# Redesigning an antibody against Rhodanobacter amicyanin

The surface this antibody covers on Rhodanobacter amicyanin is part strand and part loop, with hydrophobic side chains interspersed among charged ones. The binder is an Fv, the paired variable domains of a heavy and a light chain.

Target sequence: MKKTMTLPNIRRYGMSCMTACLWLLSATFSVQASTPTQGVDISKMAFRPGDMTVKPGTKVTWTNRDQIPHTVTSKDKGGVLTSQGLDTGDSYSYTFTQPGDYVYFCTVHPFMIGVVHVRK

Starting design: VH: QVQLVQSGGGLVQPGGSLRVSCAASGFTLDDYVMDWVRQAPGKGFEWVGRSISYDDESTTEYAASVRGRFTISRHTSEDLLYLELNTVKTEDTAVYFCARGSFYNFGKDYPPNYSGIWGQGTMVTVSS VL: DIQMTQSPSSVSASVGDRVIITCRASQGIVYLLAWYQQKPGRAPRLLIYDADNLQSGVPSRFSGRGSGTEFTLTINSLQPEDFATYYCQQYLRTPWTFGGGTKVEIK

Modelled complex:
Amino acid sequence: MKKTMTLPNIRRYGMSCMTACLWLLSATFSVQASTPTQGVDISKMAFRPGDMTVKPGTKVTWTNRDQIPHTVTSKDKGGVLTSQGLDTGDSYSYTFTQPGDYVYFCTVHPFMIGVVHVRK
Amino acid sequence: QVQLVQSGGGLVQPGGSLRVSCAASGFTLDDYVMDWVRQAPGKGFEWVGRSISYDDESTTEYAASVRGRFTISRHTSEDLLYLELNTVKTEDTAVYFCARGSFYNFGKDYPPNYSGIWGQGTMVTVSS
Amino acid sequence: DIQMTQSPSSVSASVGDRVIITCRASQGIVYLLAWYQQKPGRAPRLLIYDADNLQSGVPSRFSGRGSGTEFTLTINSLQPEDFATYYCQQYLRTPWTFGGGTKVEIK
């Protein structure tokens, strides 16, 4: 593949310097910090893992691998986990910022229980 | 009004088979997870297994001590739960209880895991 | 599997006494613990669910406390009908596991 870069007018110090600075600034602006992440599979009528410990700031993602719908819903009234119905392949995420124990269940299959422990 | 009435049980020789039955009254069996729990004479409780019924299918889970030897099944139109004990051992001697676990349907509220509805117990004695 | 350790194994007490029974889980179960009462030849009776909620029809002299791995059942002012064996049970994950029991006997 023949690619020819023509830089006849950019070889002047003023133009080359501004072009190089713009290139470097563009490269530096693409850096982003990633959020810690953990996954839970919903399969065979269970949360897998059903018991996990994460640090504050961790994003947890539940993915339904079953052929039937599920939810991720806090057991305690007013709790923070409130997914919609999750069809096969659907995901629900929540980022835990406050330490504590978060018991949740599936509203479709309430015998399905899970826990996220948030510890420093 | 809500109750579980058990029948069956008795004496069986090692290697033999026996069936224990549990009849639901005052509720629909198919709406609930059902458990079998046993208590050897003078001992505490050991969970045996559970039956989960969903739509026209069911799944079961067994304790390691009975897996492959015991079978839990339902006759849902009659509100009956069965425990079939096969290839029994002397260690299977116990009072067997059926218990109503969590209900499951498309309700929004968290159902009680504390219903506390137990059958009266059925003695199974495995002896030569 | 989650192991449940219960103590004491027995207690001798008089009517009117306060009795405290302790249950320890081998790993955290948050509050997913029940207490049962059992009399000889009978099915267990549910007393407490979710560690500290009194089952309907159970006298208020029974109470539960705890979370995580340490739980207690308290009987305030023991009555003649309270002489029985008491069991804890976890229900976070199968297999359901029970404490070894605490026999409350008349002194």

Numbering runs sequentially along each chain rather than following an antibody scheme. The strands offer target Asp51, Asp101, Val103, Phe105, Ile113, Val115 and His117. The loops add Lys44, Met45, Ile68, Lys75, Asp76 and the stretch from Val108 to Phe111.

Every structure and outcome here comes from computation, with no assay behind it. Each round modifies the working design, the best so far, and is compared with it.

Round 1. Heavy-chain Phe103 to Ala and Tyr110 to Gly strip two rings from CDR-H3. Phe103 only grazes target Pro110, while Tyr110 rests on target Lys75 and Phe105. Predicted binding improves, and both replacements are kept. Ala103 still grazes Pro110, and Gly110 lightly touches Lys75, Phe105 and Pro110. Less bulk or more flexibility may let the loop settle better, though neither replacement can be credited alone.

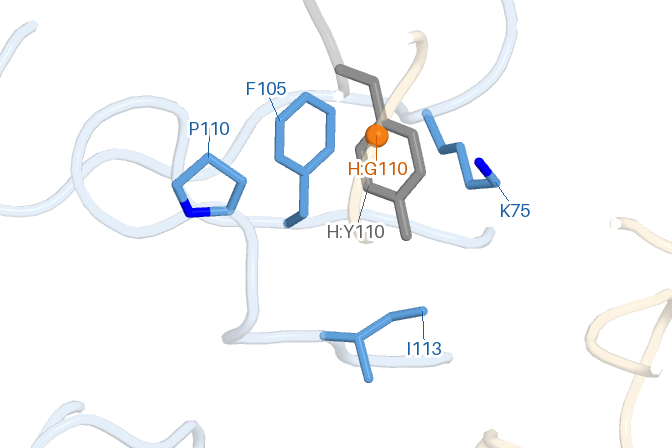
Heavy-chain Tyr110 to Gly near target Lys75, Phe105, Pro110 and Ile113; close-ups show the old side chain in gray, the new in orange and target residues in blue. These views use one predicted model apiece and draw its polar contacts as dashes; the text follows the consensus of the predictions, so the two can differ.

Round 2. Light-chain Tyr31 to His alters a CDR-L1 residue that lies against target Lys75, Asp76 and Val103 and hydrogen-bonds to Asp76. The predicted direction for binding is downward, so Tyr stays. His31 keeps only Lys75, and neighboring light-chain Leu32 loses Val103. The shorter ring probably cannot reach the aspartate.

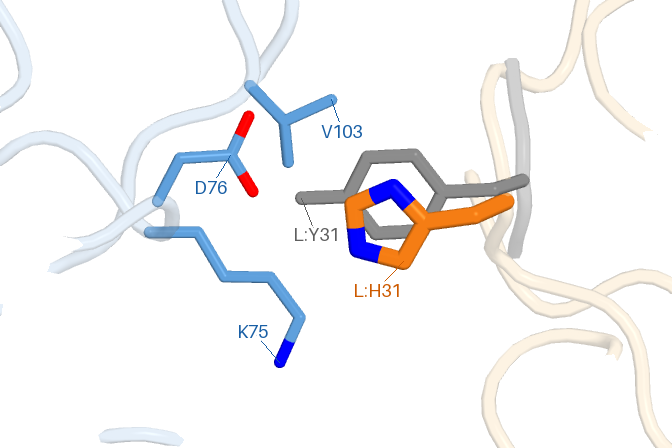
Light-chain Tyr31 to His, with target Lys75, Asp76 and Val103.

Round 3. Heavy-chain Ile52 to Asp comes with light-chain Leu32 to Tyr. Ile52, in CDR-H2, sits on target Phe111, and Leu32 meets target Lys75, Val103 and Ile113. The modelled complex is likely far looser, and both replacements are dropped. No reliable pose emerges to show new contacts. A charge against Phe111 could be costly, as could a bigger ring crowding Val103 and Ile113.

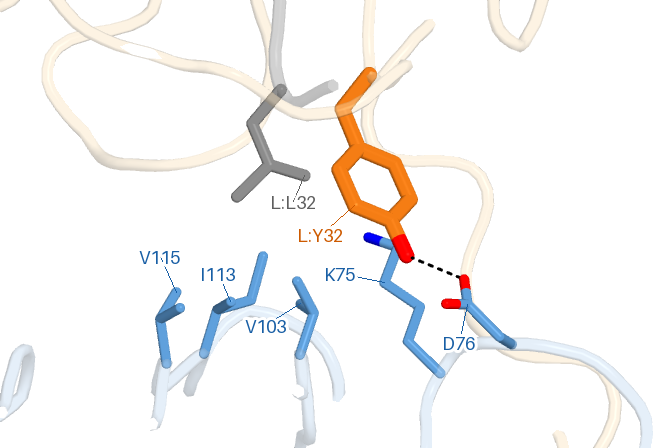
Light-chain Leu32 to Tyr, with target Lys75, Val103 and Ile113.

Round 4. Heavy-chain Asp109 to Val changes a CDR-H3 residue with a backbone hydrogen bond to target Lys75. Should it be made, recognition is expected to continue about as before, so the working design stands. Val109 has no consistent target contact, suggesting that this bond contributes little.

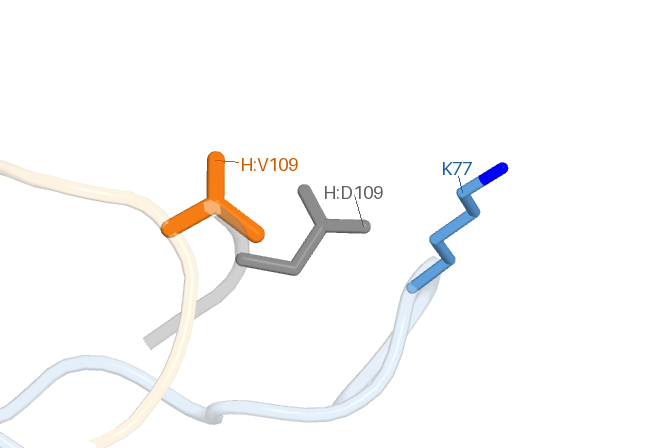
Heavy-chain Asp109 to Val, with target Lys77.

Round 5. Heavy-chain Tyr54 to Met and Glu57 to Leu both fall in CDR-H2. Tyr54 leans on target His109, and Glu57 has no lasting contact. Computed affinity shows no real departure from the working design, and neither is kept. Met54 retains His109, while Leu57 reaches target Met45 and Ile68. The added hydrophobic contact brings no net gain, and the contacts do not say why.

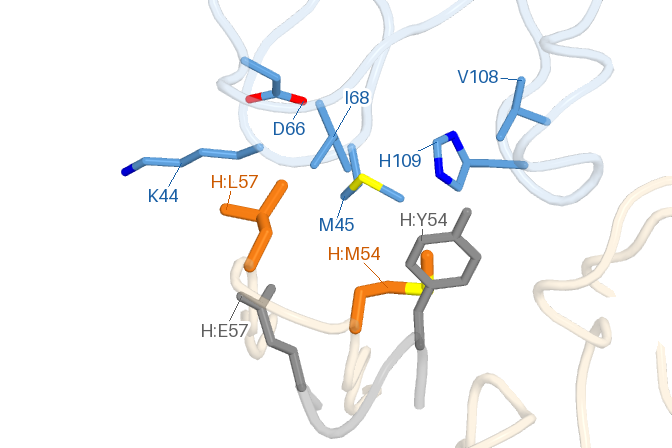
Heavy-chain Tyr54 to Met and Glu57 to Leu, with target Met45, Ile68 and His109.

Round 6. Light-chain Tyr31 to Phe removes just the hydroxyl from the residue touching target Lys75, Asp76 and Val103. The predicted hold is looser, and Tyr remains. Phe31 keeps Lys75 and Val103 but loses Asp76, although heavy-chain Pro111 gains contact with Lys75. Both His and Phe forfeit the hydrogen bond to Asp76, making it the likeliest reason Tyr is preferred.

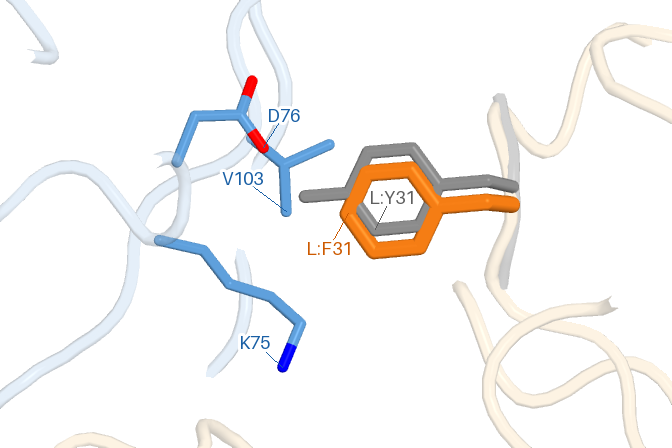
Light-chain Tyr31 to Phe, with target Lys75, Asp76 and Val103.

Round 7. Heavy-chain Tyr54 to Met returns, now with heavy-chain Lys108 to Asp. Tyr54 contacts target His109, while Lys108, in CDR-H3, has no steady partner. Binding improves in the prediction, and the pair joins the working design. Met54 now lies against target Met45, Asp108 brushes target Phe105, and light-chain Leu32 loses Lys75. Since Met54 brought no gain alongside Leu57, the charge reversal may matter, perhaps by suiting a loop near target Lys75, but it is never tested alone.

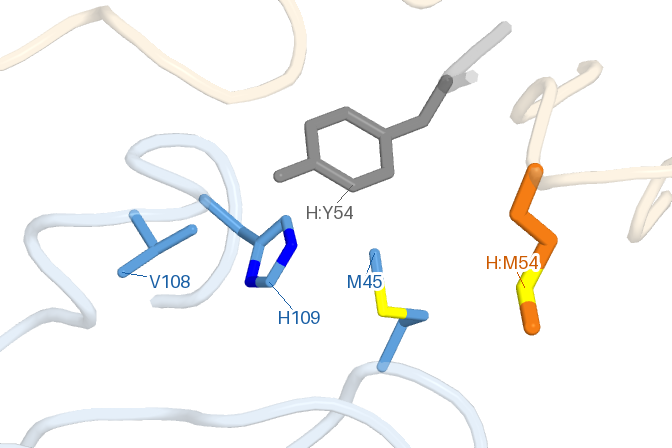
Heavy-chain Tyr54 to Met, with target Met45, Val108 and His109.

Round 8. Heavy-chain Pro112 to Glu is paired with light-chain Val30 to Arg. Pro112, in CDR-H3, makes no stable contact, whereas Val30, in CDR-L1, nestles against target Asp101, Val103 and Val115. Predicted binding heads sharply downward, and neither is kept. The new pose is too uncertain to read. Arginine may fit poorly against the two valines despite the nearby aspartate, though Glu112 could also be responsible.

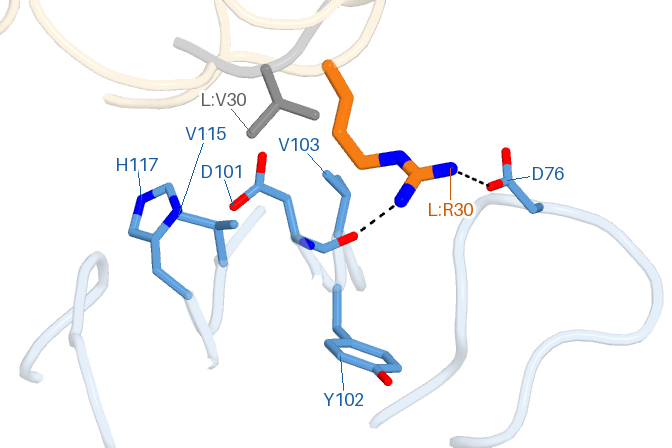
Light-chain Val30 to Arg, with target Asp101, Val103 and Val115.

Round 9. Heavy-chain Asp108 to Tyr accompanies light-chain Val30 to Met. Asp108 skims target Phe105, and Val30 sits on target Asp101, Val103 and Val115. The resulting complex is predicted to be much looser, so both are discarded. Again there is no dependable pose. Two longer side chains at position 30, one charged and one hydrophobic, now point toward a size limit, although each comes with a second replacement.

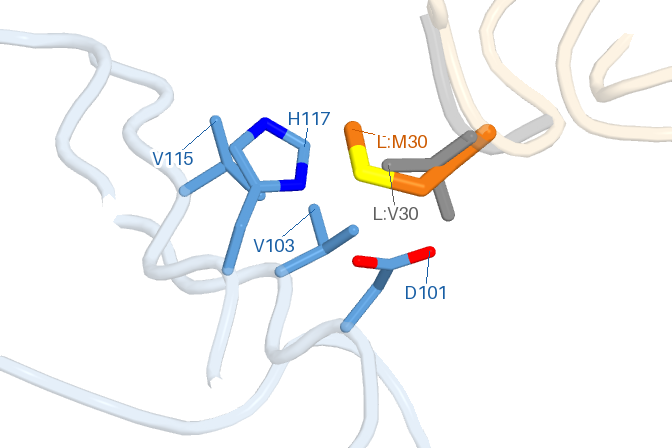
Light-chain Val30 to Met, with target Asp101, Val103 and Val115.

Round 10. Light-chain Gly28 to Ala and Leu32 to Phe enlarge two CDR-L1 residues. Gly28 just reaches target His117, and Leu32 contacts target Val103 and Ile113. With these made, recognition is expected to deteriorate greatly, and the working design is unchanged. The model finds no convincing placement. As in round 3, a ring at position 32 may be too bulky, but losing the glycine could also strain the loop.

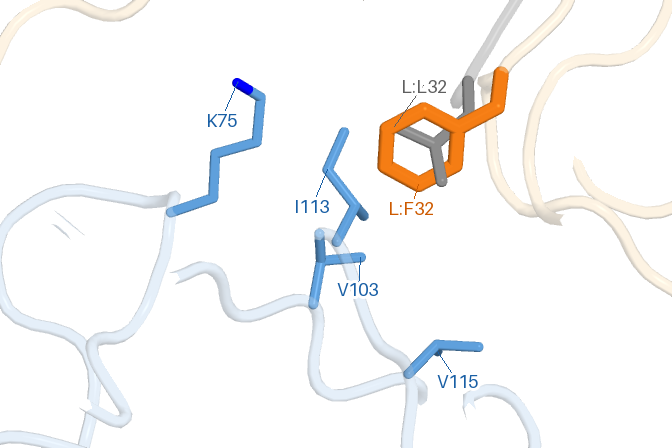
Light-chain Leu32 to Phe, with target Val103, Ile113 and Val115.

Round 11. Heavy-chain Pro112 to Ser and light-chain Tyr91 to Thr, in CDR-L3, replace two residues without steady target contacts. Computed affinity improves on the working design, and both carry forward. Ser112 lightly touches target Pro110, Phe111 and Ile113, and Thr91 also grazes Ile113. A freer backbone and the removal of a ring may let the loops approach more closely, though their shares cannot be separated.

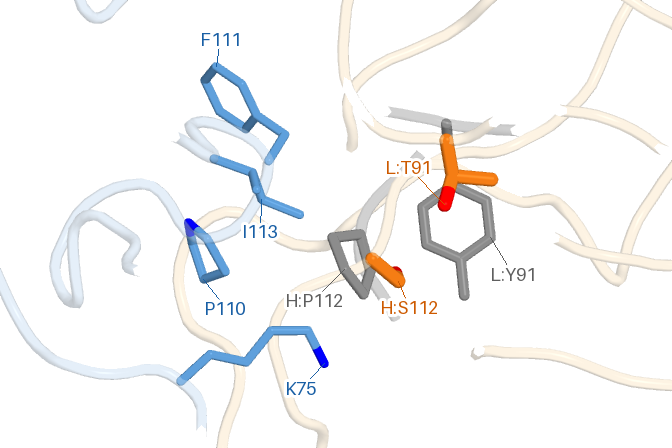
Heavy-chain Pro112 to Ser and light-chain Tyr91 to Thr, with target Pro110, Phe111 and Ile113.

Round 12. The change is heavy-chain Ser102 to Leu with light-chain Arg93 to Gln. Ser102, in CDR-H3, rests on target Phe111, and Arg93, in CDR-L3, forms a salt bridge with target Asp51. The modelled grip loosens, so both originals stay. Leu102 contacts target Pro110 instead of Phe111, and neutral Gln93 only skims Asp51. The lost charge pair is a plausible cause, though the leucine may contribute.

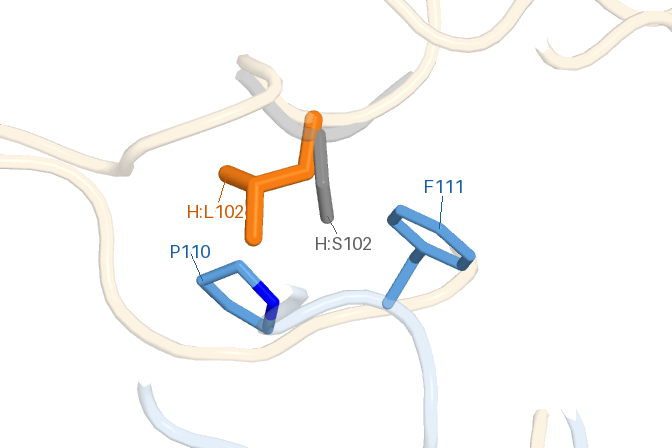
Heavy-chain Ser102 to Leu, with target Pro110 and Phe111.

Round 13. Light-chain Tyr31 to Phe is combined with light-chain Asp50 to Glu, in CDR-L2. Tyr31 touches target Lys75, Asp76 and Val103, and Asp50 forms a salt bridge with Lys75. Predicted binding worsens greatly, and neither is adopted. Phe31 again loses Asp76, while Glu50 preserves the bridge. The drop exceeds that for Phe31 alone in an earlier design, so the longer acid may add a cost that the contacts do not reveal.

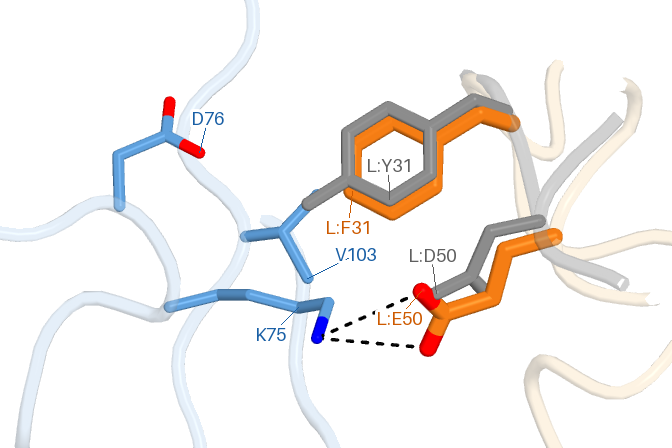
Light-chain Tyr31 to Phe and Asp50 to Glu, with target Lys75, Asp76 and Val103.

Round 14. Heavy-chain Arg50 to Trp, in CDR-H2, comes with heavy-chain Pro111 to Phe, in CDR-H3. Arg50 grazes target Phe111, while Pro111 fits against target Lys75, Phe105, Pro110 and Ile113. The computed trend in binding is downward, and the pair is set aside. Trp50 settles onto target Phe111, but the binder's new Phe111 has no consistent contact, and light-chain Leu92 loses target Val115. Giving up the proline's snug fit probably outweighs anything the tryptophan adds.

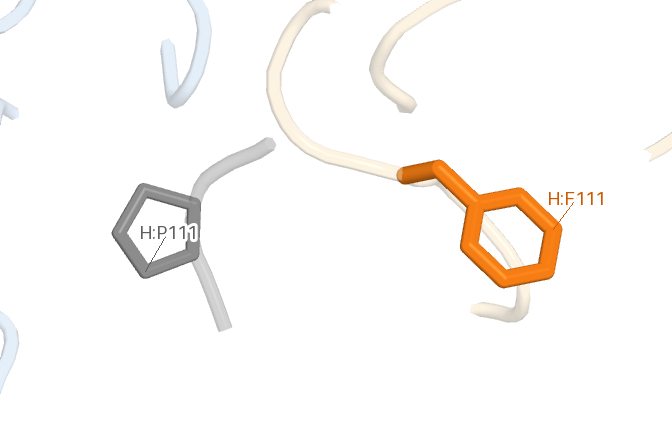
Heavy-chain Pro111 to Phe, with the old binder laid onto the new pose and no target residue close enough to draw.

Round 15. Light-chain Arg93 to Val replaces, on its own, the salt-bridge partner of target Asp51. The predicted complex is looser than with the working design, so Arg stays. Val93 makes no lasting target contact. Together with round 12, this suggests that Asp51 needs a long, positively charged partner.

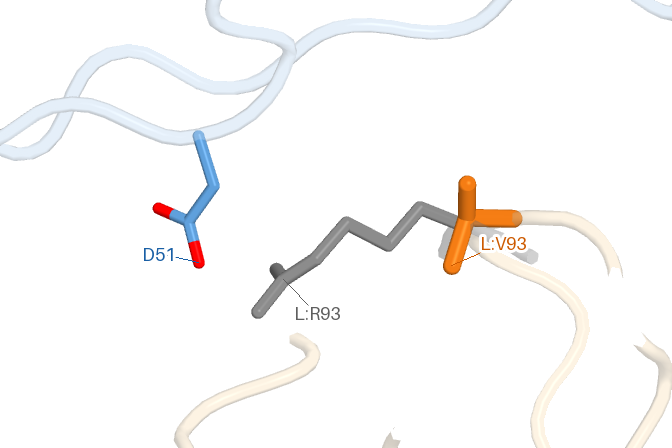
Light-chain Arg93 to Val, with target Asp51.

Round 16. Heavy-chain Val33 to Pro alters a CDR-H1 residue lying against target Phe111. With this replacement, recognition is expected to improve, and it enters the working design. Pro33 touches the same residue, so no new partner explains the gain. Proline may stiffen the loop or sit better against the aromatic ring.

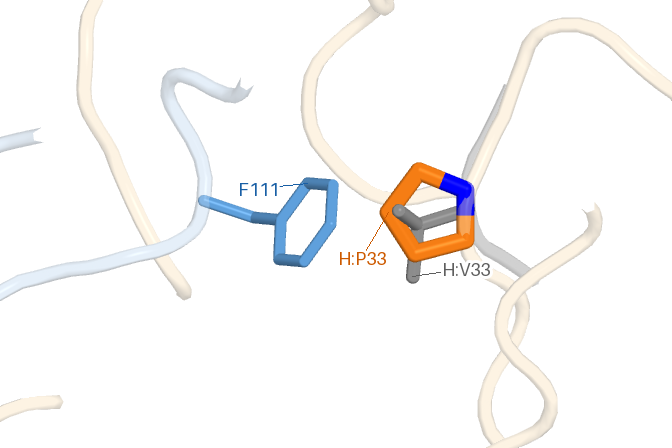
Heavy-chain Val33 to Pro, with target Phe111.

Round 17. Heavy-chain Ser115 to Ala, in CDR-H3, and light-chain Asp52 to Ser, in CDR-L2, change residues with no regular target contact. Predicted affinity stays about level, and neither is retained. The new side chains also lack steady contacts, which likely explains the indifference.

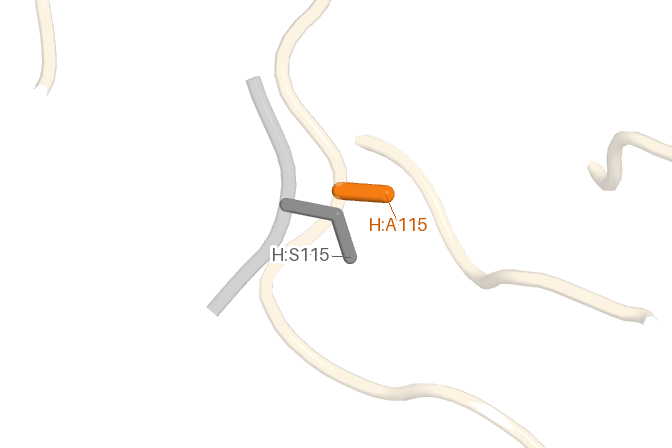
Heavy-chain Ser115 to Ala, with no target residue close enough to draw.

The best design overall comes from round 16, with a confidently modelled interface and far better predicted binding than the start. It carries heavy-chain Pro33, Met54, Ala103, Asp108, Gly110 and Ser112, plus light-chain Thr91.

Final design: VH: QVQLVQSGGGLVQPGGSLRVSCAASGFTLDDYPMDWVRQAPGKGFEWVGRSISMDDESTTEYAASVRGRFTISRHTSEDLLYLELNTVKTEDTAVYFCARGSAYNFGDDGPSNYSGIWGQGTMVTVSS VL: DIQMTQSPSSVSASVGDRVIITCRASQGIVYLLAWYQQKPGRAPRLLIYDADNLQSGVPSRFSGRGSGTEFTLTINSLQPEDFATYYCQQTLRTPWTFGGGTKVEIK

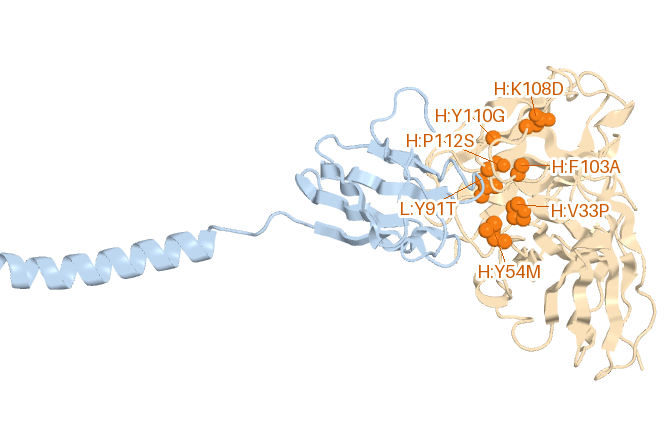
The whole final complex, with the target pale blue, the binder pale orange and side chains that differ from the start as orange spheres.

What does this target want? Along its strands, the predictions favor compact aliphatic side chains: light-chain Val30 and Leu32 against target Val103, Val115 and Ile113. They also favor specific polar partners, with light-chain Tyr31 hydrogen-bonded to target Asp76, Asp50 paired with Lys75, and Arg93 paired with Asp51.

On the target's loops, they favor heavy-chain Pro33 and Ile52 against Phe111, with Met54 accommodated beside Met45 and Ile68. In CDR-H3, the preferred arrangement keeps heavy-chain Pro111 against target Lys75, Phe105 and Pro110, and has small residues at 103, 110 and 112. In the final model, heavy-chain Ser112 and Asn113 hydrogen-bond to the backbone of target Pro110 and Phe111, respectively.

The predictions argue most directly against removing the hydroxyl of light-chain Tyr31 or the charge of Arg93. On the weaker evidence of paired replacements, they also discourage extra bulk at light-chain 30 and 32, a longer acid at light-chain 50, a charge at heavy-chain 52 and an aromatic ring in place of heavy-chain Pro111.